The target is a bacterial methylated-DNA--protein-cysteine methyltransferase.

Target sequence: MLYCQTIPSPVGLLTVAEENGRIVFIKFGKKPSGTPVDRETPLIAEAVRQLAAYFDGRLKTFDLPLEMSGTPFRMKTWEALKTIPYGETRSYGDIARQIGCPKAFRAVGMANHHNPISIVVPCHRVIGSDGSLTGYGGGLPVKVRLLELEKRYR

Starting minibinder: QSEDERVREAFRAYIRYLEENFGGEAAEEVRRYFGENPDKFRRQMRRNPRWFERFFREFRRAQ

Computed backbone of the complex, before any changes:
């Protein structure tokens, strides 16, 4: 059973979903219509508590059981994102090199955009090599806010 | 001031905050999601009282 909860946050609505005792997505906005059942499971409550602590500057490393699914390339990219320390950034090229695909920076950008678990898998920490901010599922103002938060509490 | 009135005031403050920081579309999404029913937003305020206390403190300072 896929369970979800939509909450207000400092960056607007967030929807947290879990299945089989693992977080399967965190998305900006309201829940997708259809299958997810609105229920605050113990795992969702813990994820929401950690998100609240993150926005409060009190949490720098999430500790949640995650389940992601995608192509092998996407999975490699998302695992590499998890290695970016709080308050640091990497370029798309940096991530492409890290996963052994140094020319694939555009494909890294697409994988970054399809990140199923926003904030906890820190795709907001990937930026252009010139420092530019591009492509973020929650929109550019959210990406800016998350980076500013992490710089403030680093 | 009734609890319903306080919750509606808190909700309007949150909407203004979102509009100022993330734009009108973000604010409208939240407005549409909660509607005019204070019970739905009240449940979220009760769930995250610390966040809402800090949010209103900071927003009040900016007034």
């Amino acid at each position: 059973m896929l369970y979800c909860q939509t909450i207000p946050s400092p960056v607007g609505l967030l929807t947290v979903a879990e299945e089989n005792g693992r977080i399967v997505f965190i998305k900006f906005g309201k829940k997708p219509s259809g299958t997810p059942v609105d229920r605050e499971t113990p795992l969702i409550a813990e994820a929401v508590r950690q998100l609240a602590a993150y926005f409060d500057g009190r949490l720098k490393t999430f500790d949640l059981p995650l389940e992601m699914s995608g192509t092998p390339f996407r999975m490699k990219t998302w695992e590499a994102l998890k290695t970016i320390p709080y308050g640091e950034t990497r370029s798309y090229g940096d991530i492409a090199r890290q996963i052994g695909c140094p020319k694939a920076f555009r494909a890294v950008g697409m994988a970054n955009h399809h990140n199923p678990i926003s904030i906890v898998v820190p795709c907001h920490r990937v930026i252009g090599s010139d420092g530019s901010l591009t492509g973020y599922g929650g929109g550019l103002p959210v990406k800016v806010r998350l980076l500013e938060l992490e710089k403030r509490y680093r | 001031q009734s609890e319903d009135e306080r919750v509606r005031e808190a909700f309007r403050a949150y909407i203004r905050y979102l509009e100022e920081n993330f734009g009108g579309e973000a604010a409208e999404e939240v407005r549409r999601y909660f509607g005019e029913n204070p019970d739905k937003f009240r449940r979220q305020m009760r769930r995250n009282p610390r966040w809402f206390e800090r949010f209103f403190r900071e927003f009040r300072r900016a007034q």

All structures and outcomes here are computational predictions, so whether a change strengthened, weakened or preserved binding was computed rather than measured.

The first round paired Val30Gln with Arg50Ala. In the binder's second helix, Val30 lay against the target's Leu13, while Arg50, in the fourth, sat near the target's similarly charged Arg58. The pair was strongly disfavored by the calculation, and no reliable complex emerged. A polar amide may suit Leu13 poorly, but the two changes could not be separated.

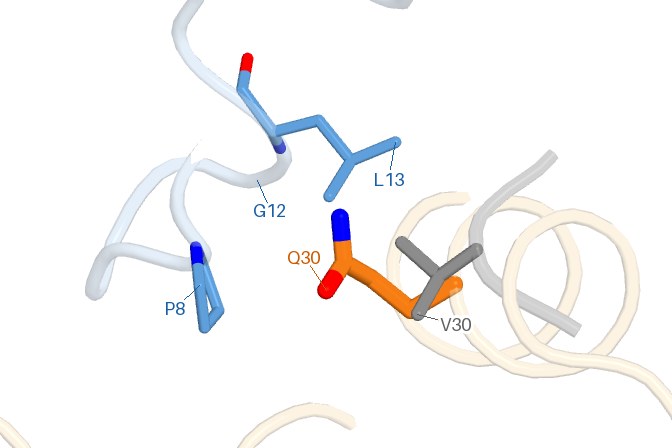
Val30Gln near the target's Pro8, Gly12 and Leu13, with the old side chain gray, the new one orange and target residues blue. Here and below, any dashes link polar atoms that lie close in one sampled model; the text follows the consensus of the predictions, so the two can differ.

Next came Phe52Tyr, at a fourth-helix ring resting on the target's Pro8. Predicted binding was essentially unchanged, and the starting design remained the reference. Tyrosine kept the packing and hydrogen-bonded to the Pro8 backbone, perhaps only repaying the cost of taking its hydroxyl out of water.

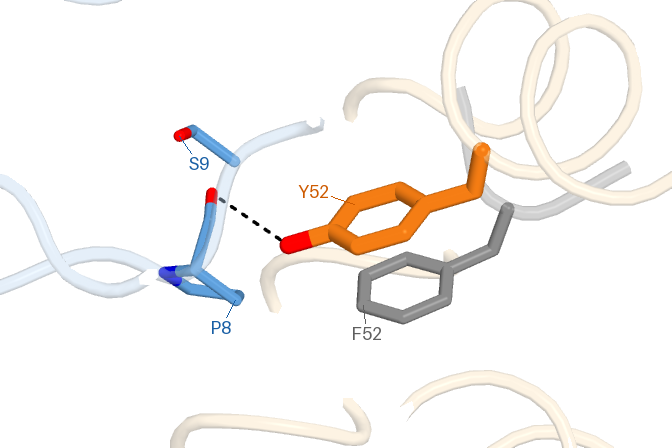
Phe52Tyr beside the target's Pro8 and Ser9.

Arg47Trp replaced a binder loop residue that formed a salt bridge with the target's Glu40 and touched Val48. This design was predicted to bind better and became the reference. The indole spread across the target's Gln5, Ile7, Glu40, Ala45 and Val48, so covering this largely nonpolar patch was probably worth more than the ion pair.

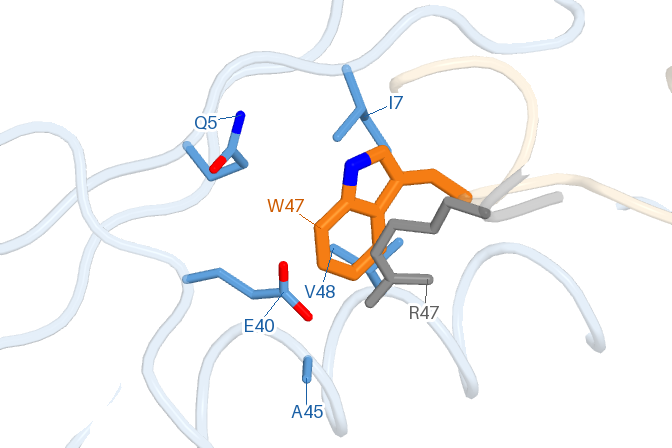
Arg47Trp with the target's Gln5, Ile7, Glu40, Ala45 and Val48, the old binder overlaid on the new pose.

Round four combined Phe22Ile and Val30Ala. From the first helix, Phe22 contacted the target's Val11, Pro141, Val142 and Arg145; Val30 met Leu13. The result was a predicted gain, and both changes were carried forward. Ile22 retained Val11 and Arg145, and Ala30 still reached Leu13. Smaller side chains may have let the helices settle more comfortably, though the contacts offered no clear explanation.

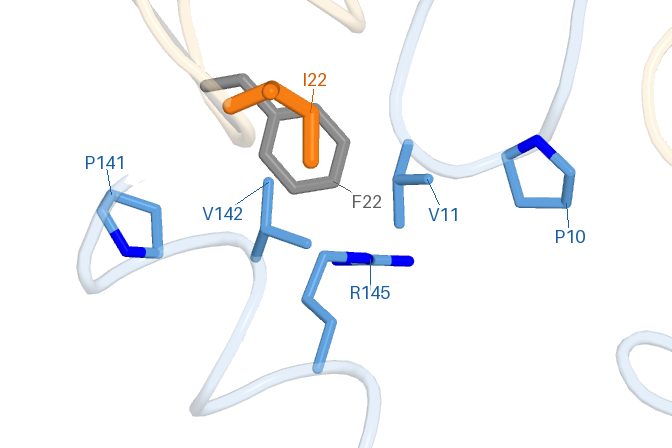
Phe22Ile among the target's Pro10, Val11, Pro141, Val142 and Arg145.

Asn21Thr and Gln44Val followed. The binder's Asn21 grazed the target's Pro141 and Arg145, and Gln44, in the third helix, leaned on Pro8. The design came out far behind in the prediction. Both replacements made similar contacts, but the binder's Tyr17 and Ile22 stopped packing against Arg145. Threonine and valine branch close to the backbone, which may have strained their helices.

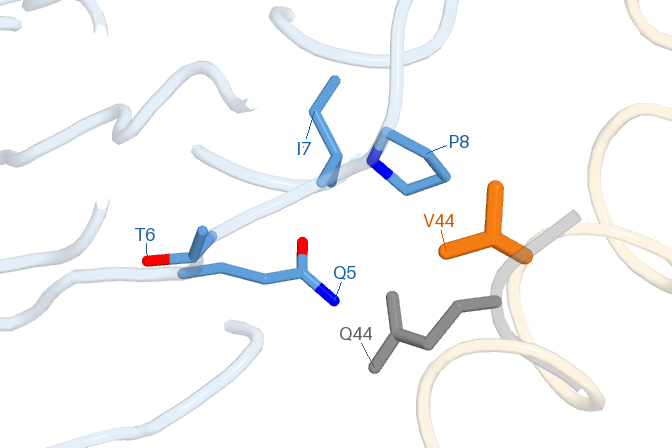
Gln44Val alongside the target's Gln5, Thr6, Ile7 and Pro8.

Round six introduced Leu18Phe, Ile22Phe and Met45Tyr. Leu18 sat on the target's Gly12, Ile22 on Val11 and Arg145, and Met45 only brushed Pro8. A large predicted loss followed, with no dependable placement of the binder. Phe22 had been accommodated in the starting design, so crowding from the added rings together seemed plausible.

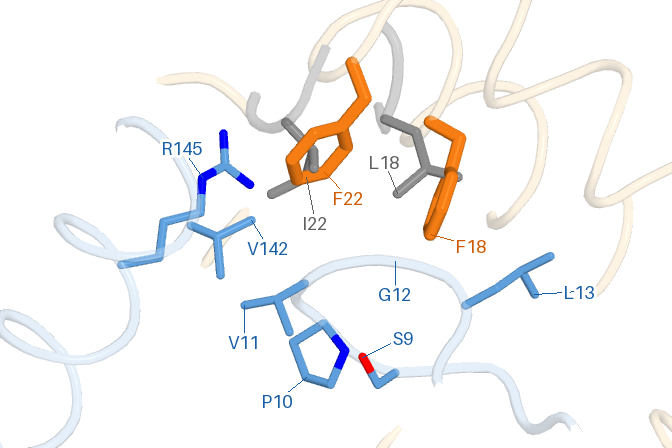
Ile22Phe and Leu18Phe facing the target's Ser9 through Leu13, Val142 and Arg145.

Trp51Ile exchanged the fourth-helix indole that lay on the target's Pro10. It was predicted to bind worse. Isoleucine touched the target's Ala52 instead, and the binder's Tyr17 lost its hold on Arg145. Proline stacks well against aromatic faces, which an aliphatic side chain probably could not imitate.

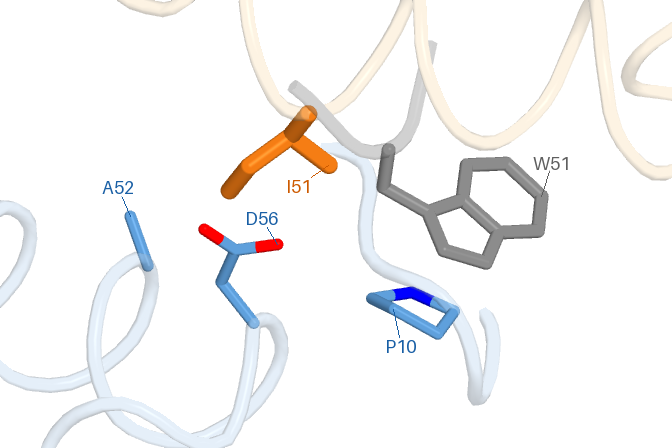
Trp51Ile near the target's Pro10, Ala52 and Asp56.

Tyr17Ser, Arg50His and Phe52Ile were tried together. Tyr17 packed against and hydrogen-bonded to both the target's Pro10 (through its backbone) and Arg145; Arg50 lay along Asp56 and Arg58, and Phe52 on Pro8. The calculation disfavored the set. The binder shifted, and none of the new residues held a lasting contact, presumably for lack of reach.

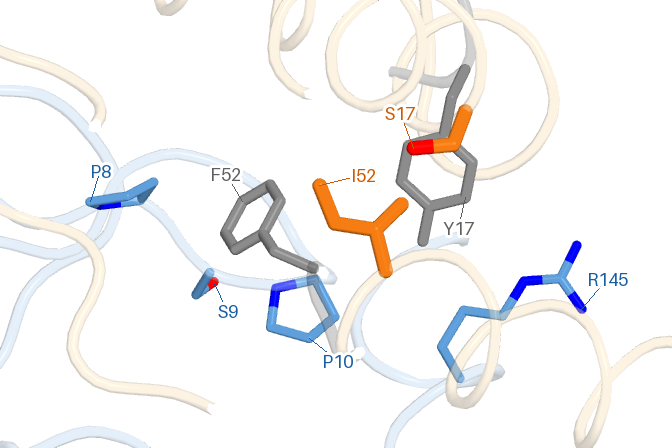
Tyr17Ser and Phe52Ile with the target's Pro8, Ser9, Pro10 and Arg145.

Round nine tested Gln44Phe alone, where the glutamine touched the target's Pro8. It came out behind the reference in the prediction. The ring reached the target's Ile7, Pro8 and Val48, but the binder moved and its Trp47 lost Ile7 and Val48. In this setting the aromatics apparently competed for the same patch.

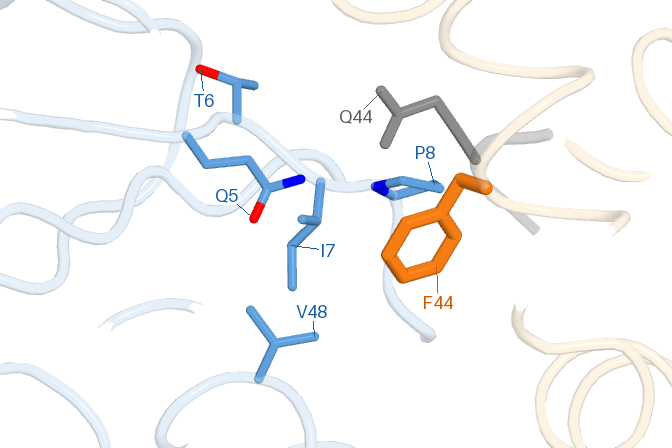
Gln44Phe beside the target's Gln5 through Pro8 and Val48.

Tyr14Val was then coupled with Arg50Lys. Tyr14, in the first helix, covered the target's Pro8 and hydrogen-bonded to the Ser9 backbone, while Arg50 bordered Asp56 and Arg58. The pair was predicted to be severely damaging, and the model found no convincing binding mode. Lysine preserved the charge, making the loss of tyrosine's ring and hydroxyl the likelier, though unproven, cause.

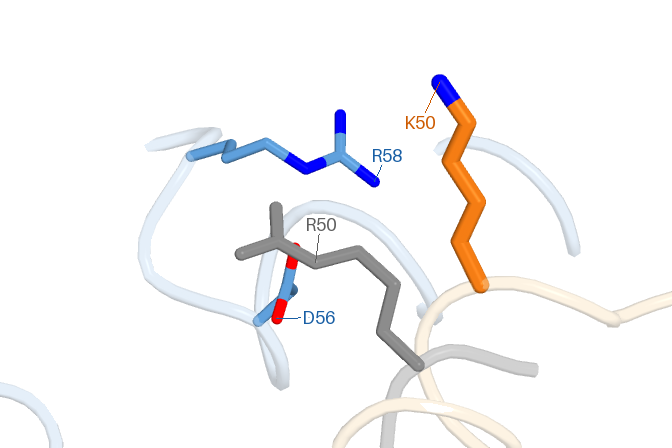
Arg50Lys near the target's Asp56 and Arg58.

Round eleven brought Phe41Met, Gln44Phe and Phe55Leu. Of these binder positions, only Gln44 consistently touched the target, at Pro8. The combination was favored by the calculation and became the reference. Phe44 packed on Pro8, while Met41 and Leu55 stayed off the target. Since Gln44Phe alone had been disfavored, trimming the other rings may have made room for it within the binder, letting Trp47 keep its place.

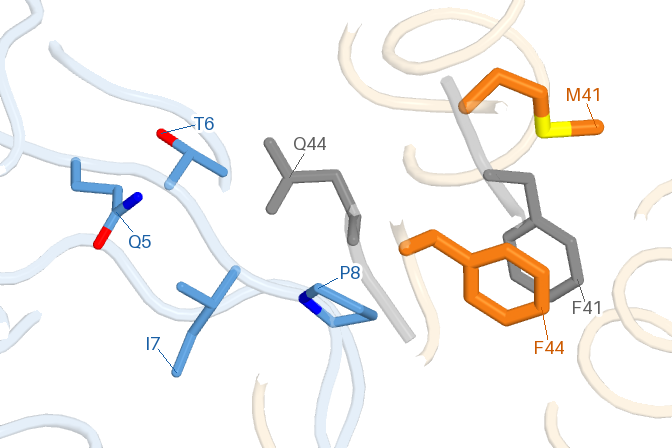
Gln44Phe and Phe41Met with the target's Gln5, Thr6, Ile7 and Pro8.

Met45Phe and Trp51Leu altered a third-helix residue with no regular target contact and the indole on the target's Pro10. This design was predicted to bind much worse. Leu51 still met Pro10 and Phe45 skimmed Pro8, but the binder's Tyr14 no longer packed on Ser9. Leucine may have been a poor substitute for the aromatic face, though Phe45 could also have contributed.

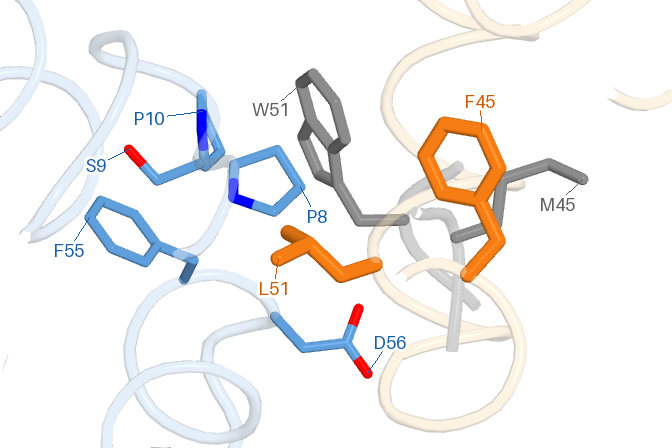
Trp51Leu and Met45Phe near the target's Pro8, Ser9, Pro10, Phe55 and Asp56.

Glu29Val changed a second-helix residue that lay against the target's Leu13. The predicted loss was large. Valine kept Leu13 and added the target's Gly29, so the contacts did not account for it. Glutamate's better helix propensity, or its charge near the target's Lys30, may have mattered.

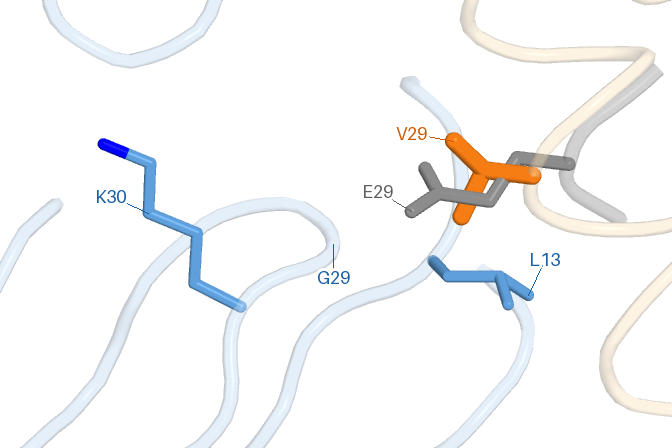
Glu29Val beside the target's Leu13, Gly29 and Lys30.

Round fourteen combined Gln1Met, Lys40Phe and Trp51Leu. The binder's Gln1 and Lys40 had no persistent target partners, whereas Trp51 covered Pro10. The calculation disfavored this design. Met1 stayed clear, and Phe40 reached the target's Thr6, Ile7, Pro8 and Leu13, but the binder shifted, its Phe34 left Pro8 and Leu51 moved to Ala52. The new packing seemed to come at the expense of the old.

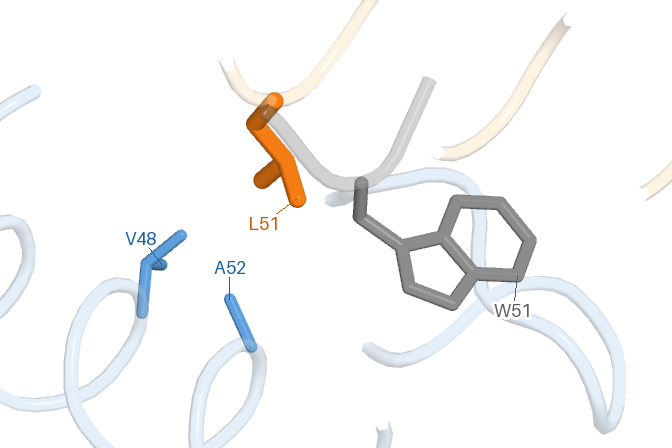
Trp51Leu with the target's Val48 and Ala52, the old binder overlaid on the new pose.

Asn21Thr, Arg32Glu and Trp51Leu came next. Asn21 rested on the target's Arg145, Arg32 was close to its positive Lys30, and Trp51 lay on Pro10. The set finished far behind in the prediction. Glu32 formed a salt bridge with Lys30 and Leu51 kept Pro10, while Thr21 only grazed Pro141 and Arg145. An exposed ion pair probably could not offset the smaller side chains at 21 and 51.

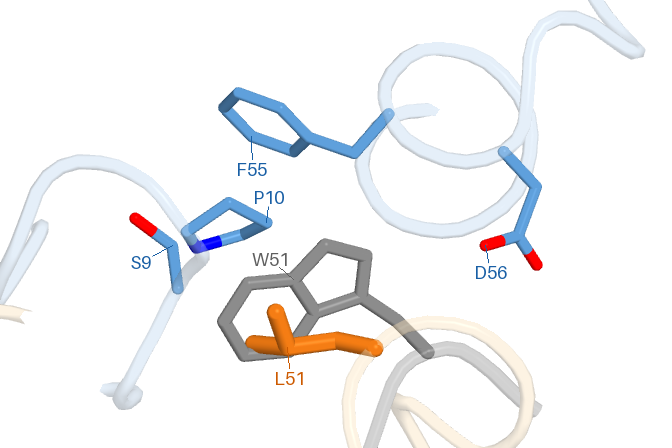
Trp51Leu near the target's Ser9, Pro10, Phe55 and Asp56.

Gln1Met, Tyr33Leu and Asn37Lys made up round sixteen. Only Tyr33, in the second helix, had steady partners, the target's Thr6 and Leu13. The changes were predicted to be very damaging. Leu33 kept both partners, and Met1 and Lys37 gained none, leaving the cause unclear; a flat ring may cover these strand residues better.

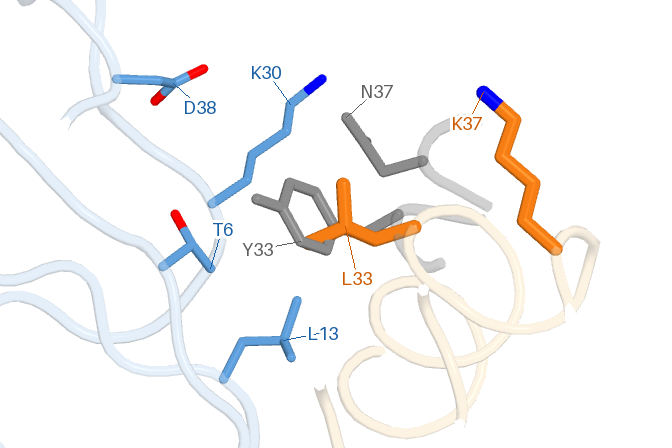
Tyr33Leu and Asn37Lys with the target's Thr6, Leu13, Lys30 and Asp38.

Lys40Phe and Met45Phe placed rings at third-helix positions that had made no sustained target contact. The pair was predicted to bind worse. Phe45 stayed off the target, while Phe40 reached Pro8 and the binder's Phe34 lost it, as in round fourteen. That suggested Pro8 was already crowded.

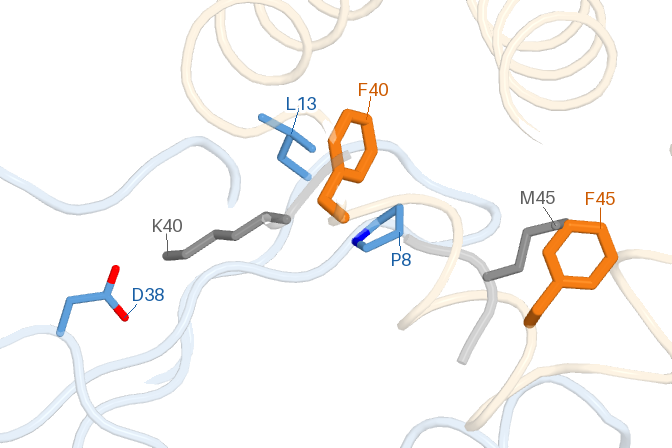
Lys40Phe and Met45Phe near the target's Pro8, Leu13 and Asp38.

Ala30Gly removed a binder methyl group that by now only brushed the target's Leu13. It was predicted to be tolerated, with no real gain, so the reference stood. Glycine made no stable contact and small gains and losses appeared elsewhere, implying that the methyl contributed little.

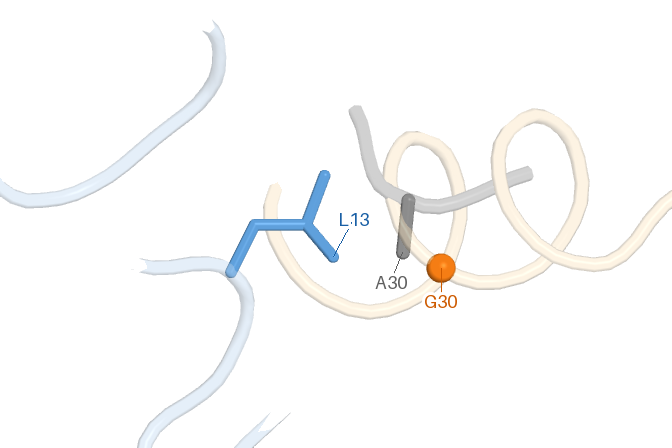
Ala30Gly beside the target's Leu13.

The best design was that of round eleven, carrying Phe22Ile, Val30Ala, Phe41Met, Gln44Phe, Arg47Trp and Phe55Leu. Its complex was modelled confidently, and it was predicted to bind far better than the start.

Final sequence: QSEDERVREAFRAYIRYLEENIGGEAAEEARRYFGENPDKMRRFMRWNPRWFERLFREFRRAQ

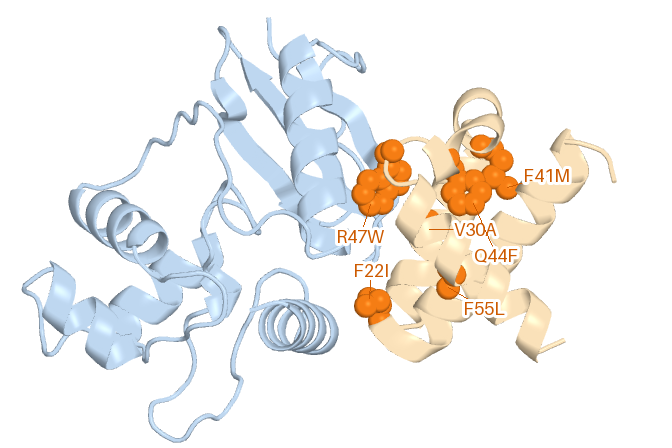
The whole final complex, with the target pale blue, the binder pale orange and side chains that differ from the start as orange spheres.

The predictions favor a binder that surrounds the target's strand and loop from Thr6 to Leu13 with aromatic side chains. On the binder, that means Tyr33 over Thr6 and Leu13, Phe34 on Pro8, Trp51 on Pro10, and Trp47 across Ile7, Val48 and Ala52. Tyr14 and Tyr17 add hydrogen bonds to the Ser9 and Pro10 backbone, with Tyr17 also engaging Arg145. Single changes support tryptophan at 47 and 51; the evidence for these tyrosines comes from combinations. Phe44 on Pro8 was favored only alongside Met41 and Leu55.

Elsewhere, the calculations favor isoleucine at binder position 22, against the target's Val11 and Val142, together with a small residue at 30, and glutamate over valine at 29. Designs that replaced Asn21 or Arg50 fared poorly, though neither was changed alone. The predictions argue against shrinking the contacting aromatics around the prolines, adding rings at 40 or 45, and counting on a new salt bridge to make up for lost packing.